# Shaping a minibinder against a jellyfish myosin light chain

One arginine on the myosin essential light chain from Scyphozoa meets both ends of a 63-residue minibinder. It forms a salt bridge with the binder's first helix and supports a tyrosine from the third, while the second helix lies among the target's methionines and leucines.

The target sequence: MDDTLTEEEQIEEMKDCYSIFDRVGDMKVDHDRIIDVLRSLGLNPLTADVNKCLGDSKLVNTRVDFETFYGIYKQLSKTPATGSYDDMVEGLGTMDRETSGVVNSAELRLILMNIGDKMTEDLIDPILAPHEDSSHHVVYRDMIRRVMAG

The starting binder: SEEEAIEELEALLSDDDDSDDEKRKKAKNLLWVIKMLELAAEGVPPGSKKSRRRFYRRRYRRR

The two are predicted to dock like this:
């Protein structure tokens, strides 16, 4: 992030994003919308992780100003619990029991179809198929990198 | 819910005598993969702040 933009430029982009969720116009965002701002800025926190930050900072039932939000953003961006690329590679690695760099495509598809929003096959195929090998395994580091790059 | 998904993943991935903390960490990491793929399936590139901003703003807006 710092290599492409200065800190000041990054903060101005974040303020632009923050203002979109500010329903009053005072650069404060309701505490229950902070997770949406974080996700809009590219972080992938779980609800429990954000609620902990808000509770530890005594911000529940408040409207959070930008400076306080920026502190939360910096804290979450530095922890491994933000759903980073490395976290996701580690996550799929738990299915890569032979440490081969691939995971069984059918097993991954079953997880996607039955857990979470329960994706359909026609939504799964365009994402996984480009990264499947002839043995029906997914090269998951390449897949995650491609998905996250957009 | 996220907690229900984590519990399902913990049960699915428990092949070893991992500690409860290790099982939960593995499950959370895999849930992040699931959530990113779901976002991509919605037509929202996970690495695009512009697309994510539009998506999450739309979910908040009320008429």
């Amino acid at each position: 992030m710092d290599d492409t933009l200065t800190e000041e430029e990054q903060i101005e982009e974040m303020k632009d994003c923050y203002s979109i969720f500010d329903r009053v116009g005072d650069m404060k965002v309701d505490h229950d919308r902070i997770i949406d701002v974080l996700r809009s800025l590219g972080l992938n926190p779980l609800t429990a992780d954000v609620n902990k930050c808000l509770g530890d900072s005594k911000l529940v039932n408040t409207r959070v100003d930008f400076e306080t939000f920026y502190g939360i953003y910096k804290q979450l961006s530095k922890t491994p619990a933000t759903g980073s690329y490395d976290d996701m590679v580690e996550g799929l690695g738990t299915m890569d029991r032979e440490t081969s760099g691939v995971v069984n495509s059918a097993e991954l598809r079953l997880i996607l179809m039955n857990i979470g929003d329960k994706m359909t096959e026609d939504l799964i195929d365009p994402i996984l198929a480009p990264h499947e090998d002839s043995s029906h395994h997914v090269v998951y580091r390449d897949m995650i990198r491609r998905v996250m790059a957009g | 819910s996220e907690e229900e998904a984590i519990e399902e993943l913990e049960a699915l991935l428990s092949d070893d005598d991992d500690s409860d903390d290790e099982k939960r960490k593995k499950a959370k990491n895999l849930l992040w993969v699931i959530k990113m793929l779901e976002l991509a399936a919605e037509g929202v590139p996970p690495g695009s702040k512009k697309s994510r901003r539009r998506f999450y703003r739309r979910r908040y807006r009320r008429r």

All structures and effects here come from a prediction model, and real binding may differ. Each step modifies the running best, and its substitutions are carried forward only if it replaces that design. Substitutions always refer to the binder.

## The second helix and the tail

Step 1 makes Ala5Leu/Lys25Tyr/Ala41Leu, and predicted binding is weaker. Leu5 settles against the target's Ile115, Tyr25 hydrogen-bonds to its Glu90, and the new leucine at 41 reaches target Met119 and Ile127 as well as Leu123. Every new side chain adds contact, so the contacts do not explain the loss.

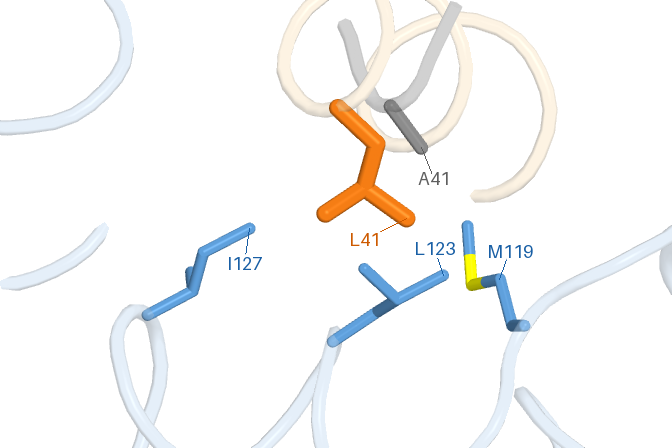
Ala41Leu beside target Met119, Leu123 and Ile127, with the old side chain gray, the new one orange and target residues blue. Here and below, any dashes link polar atoms that lie close in one sampled model; only those that persist from model to model count as bonds in the text.

Step 2, Ile34Val/Gly47His/Arg52Lys, leaves the prediction about level. The shorter Val34 keeps target Leu112 but lets go of Ile111 and Ile115. Meanwhile His47 rests on target Met148, and Lys52 hydrogen-bonds to target Asn44 and the Leu43 backbone. Gains and losses may cancel, and the start remains the running best.

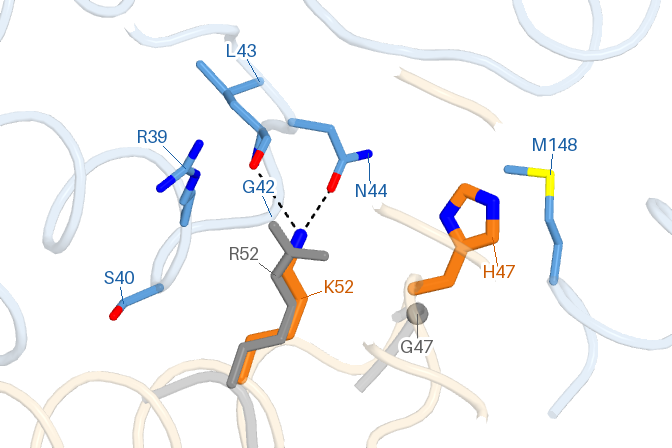
Arg52Lys and Gly47His with target Arg39, Ser40, Gly42, Leu43, Asn44 and Met148.

Step 3 introduces Ala41Ile/Tyr56Leu and comes out behind in the prediction. Ile41 touches target Met119, Leu123 and Ile124, while Leu56 leaves target Arg39 for Phe21, Asp36 and Ser40. Both larger residues tried at 41 accompany a loss, which could mean space is tight, but neither is tested alone.

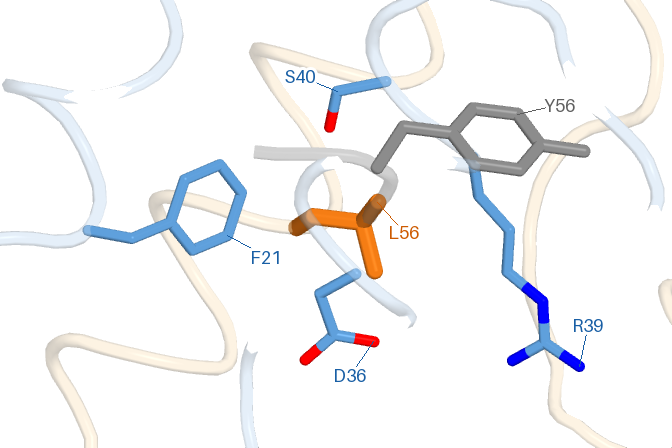
Tyr56Leu near target Phe21, Asp36, Arg39 and Ser40, with the old binder laid onto the new pose.

In step 4, Tyr56Gln alone is computed to be unfavorable. Glutamine hydrogen-bonds to target Ser19 instead of lying against Arg39. The pose shifts, and the binder's Lys28 loses its salt bridge to target Asp49. The broad tyrosine ring probably helps seat the third helix in a way that a flexible amide cannot.

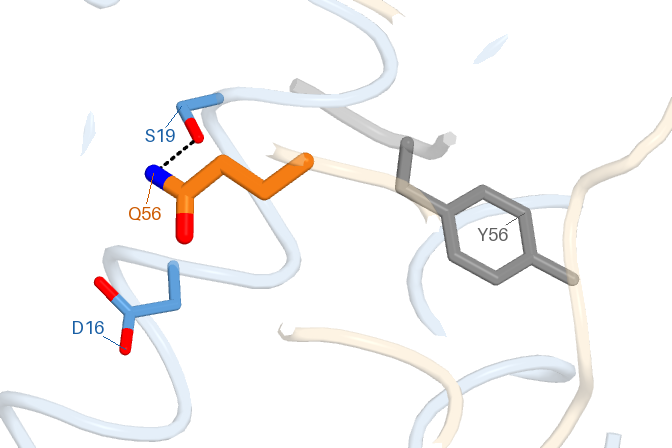
Tyr56Gln near target Asp16 and Ser19, with the old binder laid onto the new pose.

With Asn29Arg/Glu38Gln in step 5, the modelled interaction gets stronger. Where Asn29 only grazed the target, arginine forms salt bridges with its Asp87 and Glu90. Gln38 stays against target Asp117 and Met119, but no longer holds a negative charge beside that aspartate. Both changes suit an acidic surface, and either may contribute. This design becomes the running best.

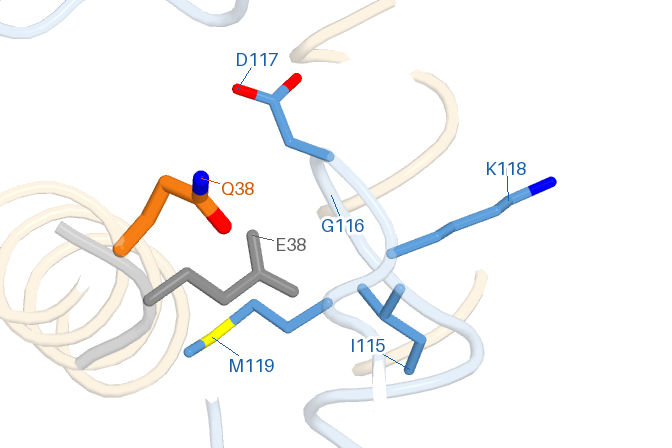
Glu38Gln beside the target loop from Ile115 to Met119.

Step 6 makes Leu13Phe/Arg29Asn, which is predicted to be harmful. Phe13, on the first helix, gains contact with target Thr94, but restoring asparagine at 29 removes the bridges to target Asp87 and Glu90. The missing charge is the likelier cause.

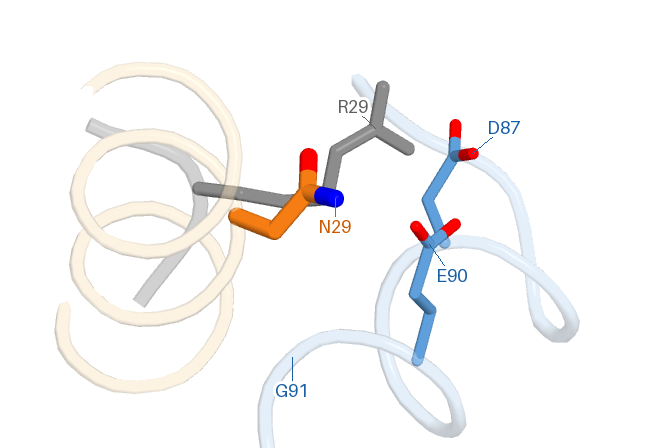
Arg29Asn with target Asp87, Glu90 and Gly91.

## The third helix and its neighbors

Predicted binding is weaker after step 7, Leu30Met/Lys49Ile. Met30 touches the same target Leu92 and Met95 that leucine did. At the start of the third helix, Lys49 lay along target Leu41 and Gly42, whereas isoleucine contacts the target's Met1. That displacement may matter, though the methionine cannot be ruled out.

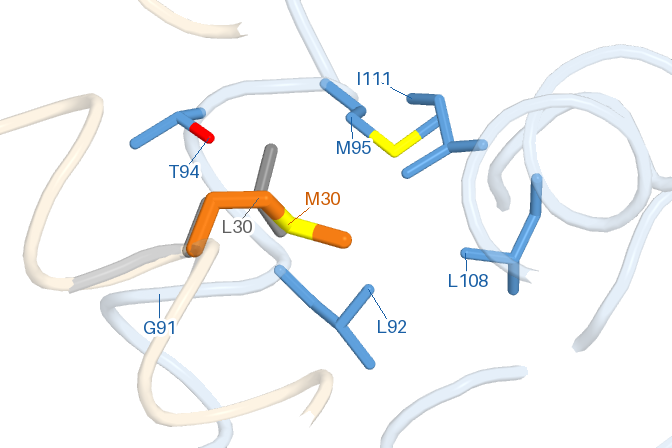
Leu30Met near target Leu92, Thr94 and Met95, with the old binder laid onto the new pose.

Step 8, Lys49Asp/Arg53Tyr, falls far behind in the prediction. The binder's new aspartate finds no stable partner, while Tyr53 keeps the arginine's contact with target Cys17. The binder's Tyr56 also loses a hydrogen bond to target Asp36. Removing two positive charges and adding a negative one plausibly suits this region poorly, since target Glu13 and Asp16 are nearby.

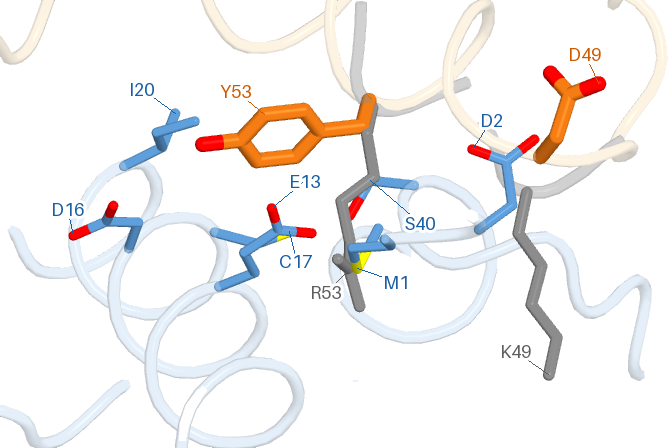
Arg53Tyr and Lys49Asp with target residues including Glu13, Asp16, Cys17 and Ile20.

Step 9 combines Glu2Arg/Glu42Met/Arg52His and is computed to be strongly unfavorable. The model cannot place this binder with confidence, so no new contacts can be read. In the running best, Glu2 hydrogen-bonds to target Asp49 and Thr79, and Glu42 pairs with target Arg39. Arg52 hydrogen-bonds to target Asn44 and the backbone of Arg39 and Leu43, a spread that the shorter histidine might struggle to match.

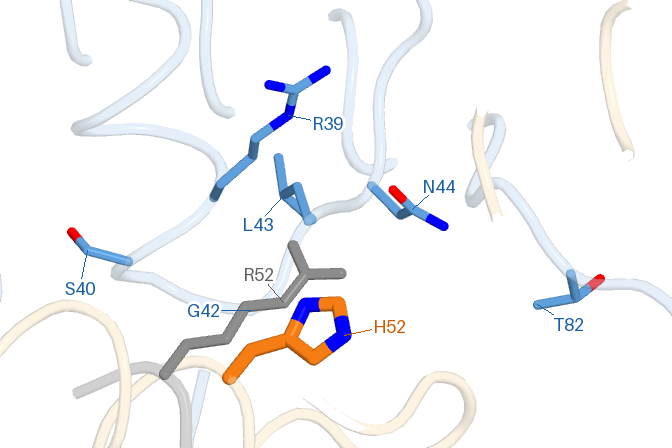
Arg52His with target Arg39, Ser40, Gly42, Leu43, Asn44 and Thr82.

## Along the second helix

Step 10 makes Trp32Ala/Gly47His/Arg61Gly, and predicted binding is stronger. Ala32 keeps target Met88 but gives up the tryptophan's contacts with Gly83 and Asp87. His47 again meets target Met148, and Gly61 only brushes target Ile20. The binder's Arg29 loses its bridge to Asp87. The gain cannot be assigned to one substitution, but the large ring is evidently dispensable. All three enter the running best.

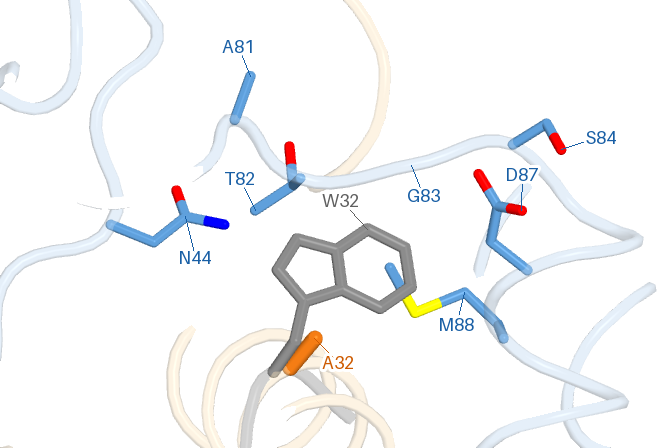
Trp32Ala with target Asn44, Ala81 to Ser84, Asp87 and Met88.

Step 11, Ala32Asn, is predicted to be harmless, with no gain either. Asparagine loosens the contact with target Met88, suggesting that this position now contributes little. Alanine stays.

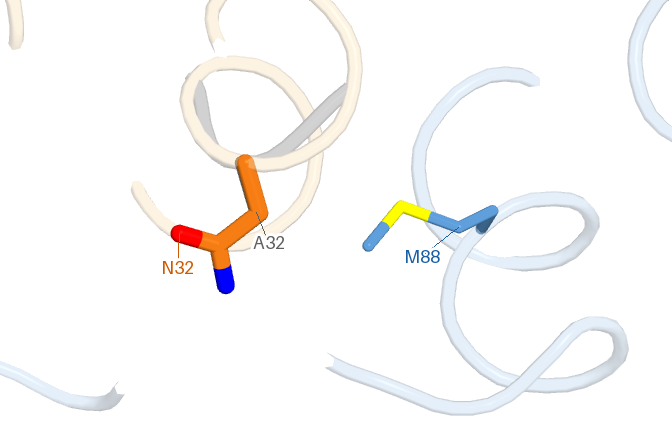
Ala32Asn beside target Met88.

The modelled interaction gets weaker with Leu37Val in step 12. Leucine spans the target's Leu112, Met143 and Val147. Valine keeps Leu112 but trades the other two for Met119 and Ile127, and the binder's first helix changes partners. This hydrophobic pocket appears to need leucine's reach, and valine's lower helix propensity may add to the cost.

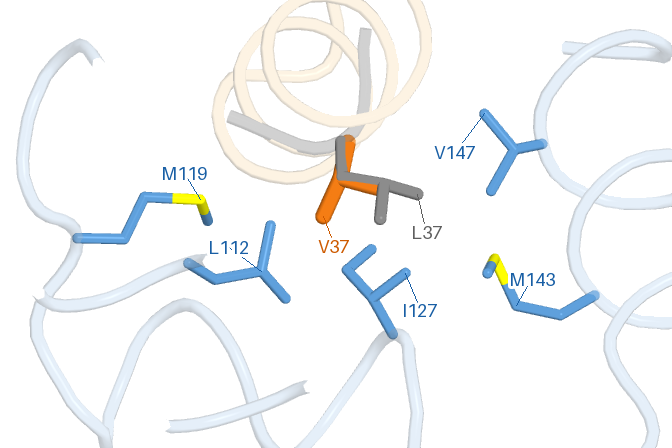
Leu37Val among target Leu112, Met119, Ile127, Met143 and Val147.

Step 13 introduces Gln38Leu/Leu39Val/His47Arg and comes out behind in the prediction. In the running best, Gln38 hydrogen-bonds to the backbone of target Ile115 and Asp117, which a leucine side chain cannot do. Val39 retains target Arg39 and Asn44, while Arg47 leaves target Met148. The lost hydrogen bonds and lost methionine contact are both plausible causes.

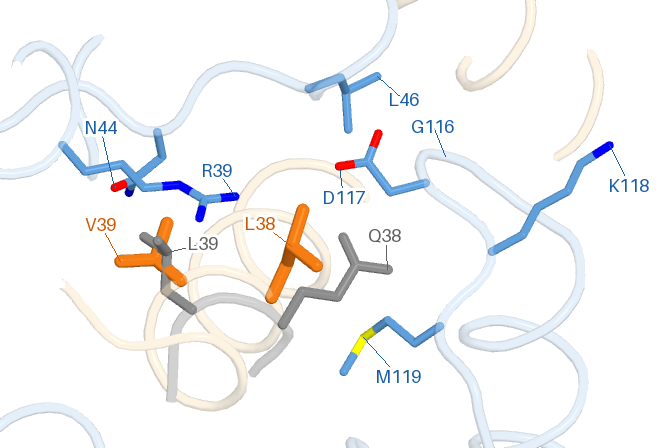
Gln38Leu and Leu39Val with target Arg39, Asn44, Leu46 and Gly116 to Met119.

After step 14, Leu39Trp/Arg57Val, predicted binding is much weaker. Trp39 keeps target Asn44 but exchanges Arg39 for Thr82, and the binder's Arg52 loses contact with target Ser40. Val57 still touches target Ile20. The bulky ring may disturb this junction, or the third helix may miss its positive charge.

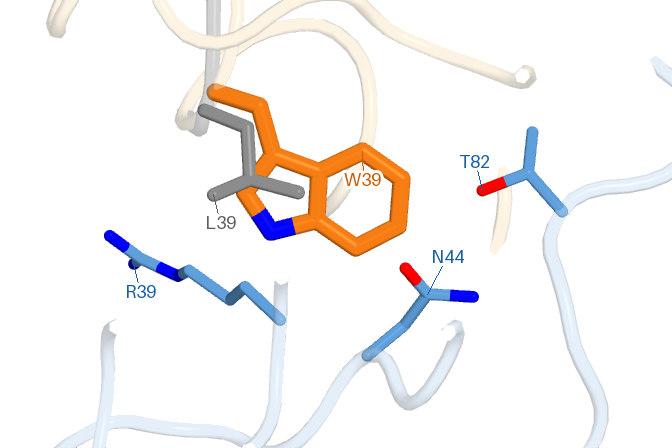
Leu39Trp with target Arg39, Asn44 and Thr82.

Step 15 makes Glu42Met alone, which is predicted to be helpful. A salt bridge to target Arg39 gives way to packing against target Met119. The binder's Ala41 also meets Met119, and Gln38 gains a hydrogen bond to the target's Leu112 backbone. Hydrophobic contact seems worth more here than the ion pair, and methionine joins the running best. The loss in step 9 therefore more likely arose at position 2 or 52, although the background differs.

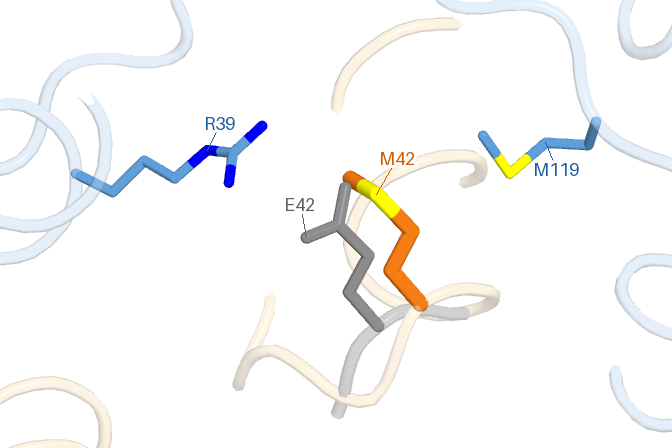
Glu42Met with target Arg39 and Met119.

## The first helix and the flanking contacts

Step 16, Glu2Lys/Leu13Phe, makes little difference to predicted binding and is not kept. Lys2 removes the like-charge pairing with target Asp49, retains the backbone hydrogen bond to it, and adds one to target Thr79. Phe13 touches target Thr94, as leucine now does. This tolerance points further toward Arg29Asn as the cause in step 6, and toward Arg52His in step 9.

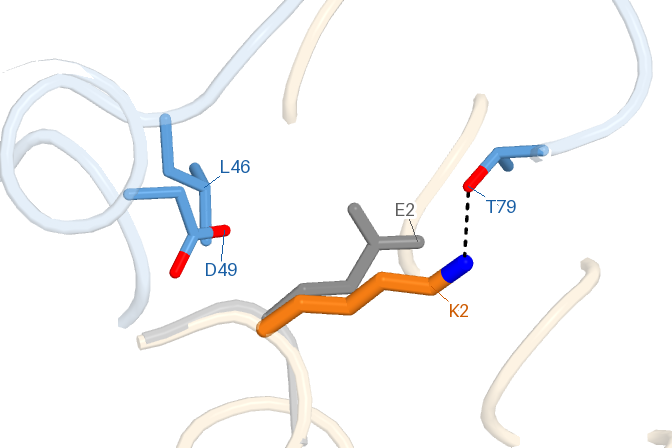
Glu2Lys with target Leu46, Asp49 and Thr79.

In step 17, Arg29Lys/Tyr56His is computed to be unfavorable. Lys29 preserves the salt bridge to target Glu90. His56 keeps target Phe21 and Asp36, but loses the tyrosine's hydrogen bond to Asp36 and its packing against Arg39 and Ser40. The smaller ring is the likelier cause, consistent with the earlier replacements at 56.

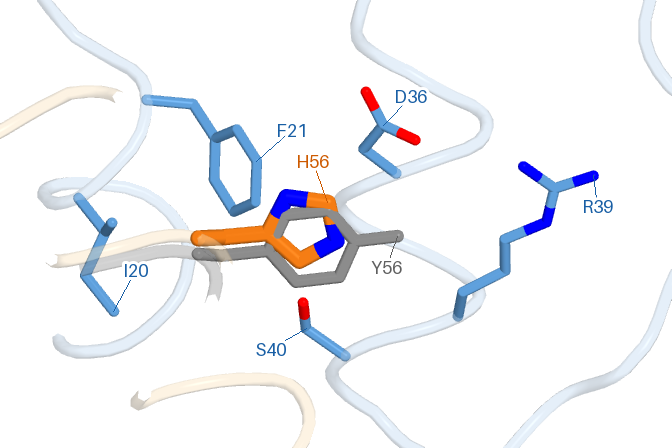
Tyr56His with target Ile20, Phe21, Asp36, Arg39 and Ser40.

Step 18 combines Glu8Tyr/Met42Tyr/His47Ile, and the modelled interaction gets far weaker. Tyr8 stays on target Ile115, and Ile47 keeps target Met148 while adding Thr82. Tyr42 leaves target Met119 for Leu123, and the binder's Gln38 loses its packing against target Leu112. A rigid ring may fit poorly where methionine can flex, though the other substitutions could share the cost.

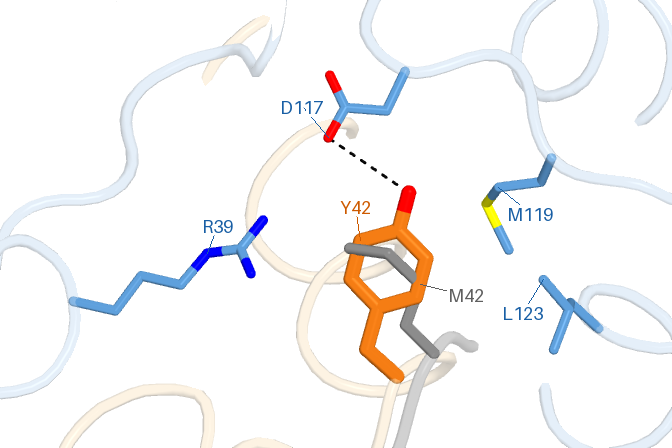
Met42Tyr with target Arg39, Asp117, Met119 and Leu123.

Step 19 makes Glu2Lys/Glu8Leu, and predicted binding is essentially unchanged. Lys2 now makes a backbone hydrogen bond with target Asn114 and sits near the like-charged Lys118. Leu8 moves from target Ile115 to Glu107 and Ile111, while the binder's Leu13 and Lys26 leave target Thr94. The first helix apparently has alternative placements of similar value, and the running best stands.

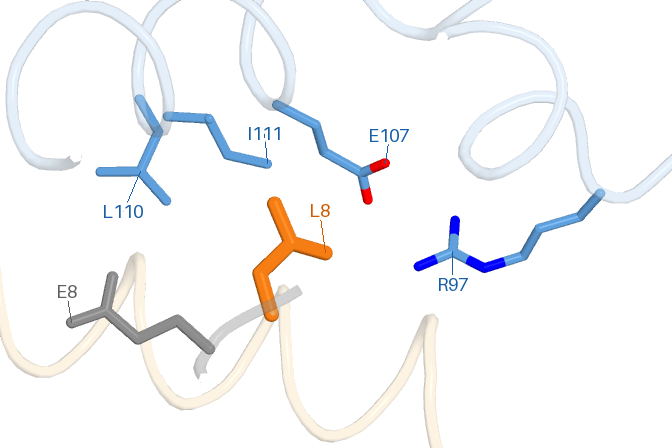
Glu8Leu near target Arg97, Glu107, Leu110 and Ile111, with the old binder laid onto the new pose.

## What the interface asks of a binder

The best design overall carries Asn29Arg/Trp32Ala/Glu38Gln/Glu42Met/Gly47His/Arg61Gly. Its predicted binding is far stronger than that of the start, and the interface is modelled with confidence.

The final binder: SEEEAIEELEALLSDDDDSDDEKRKKAKRLLAVIKMLQLAAMGVPPHSKKSRRRFYRRRYGRR

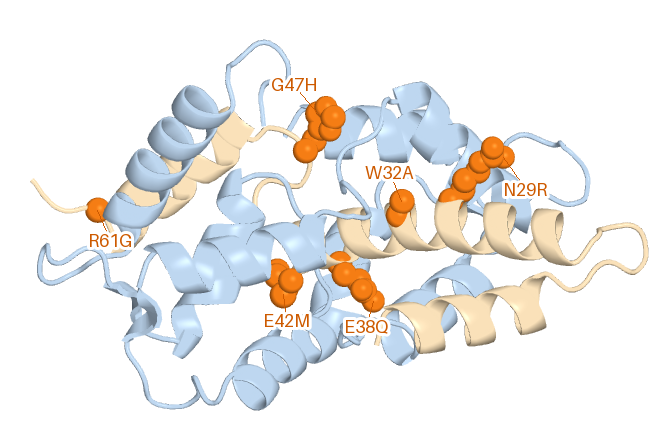
The final complex, with the target pale blue, the binder pale orange and side chains that differ from the start as orange spheres.

The predictions favor a hydrophobic face on the binder's second helix. Leu30, Val33, Ile34, Met36 and Leu37 cover a target surface that includes Met88, Leu92, Met95, Leu112 and Val147. Single substitutions support a full-length leucine at 37 and methionine at 42, against target Met119, while position 32 can stay small. At the edges, grouped substitutions suggest a positive residue at 29 for target Glu90, a neutral hydrogen-bonding amide at 38 beside target Asp117, and histidine at 47 on target Met148.

On the third helix, the predictions favor tyrosine at 56, bridging target Phe21, Asp36, Arg39 and Ser40. Less directly, they favor a long basic side chain at 52 for the target's Arg39 to Asn44 stretch, with positive charge retained at 49, 53 and 57. The first helix appears more permissive.

The clearest things to avoid are shortening Leu37 and replacing Tyr56. Aromatic rings at 39 or 42, larger residues at 41 and an acid at 49 are also suspect, though each appears only alongside other substitutions. Added contact does not by itself strengthen predicted binding, and even a salt bridge can be worth trading for well-placed hydrophobic packing.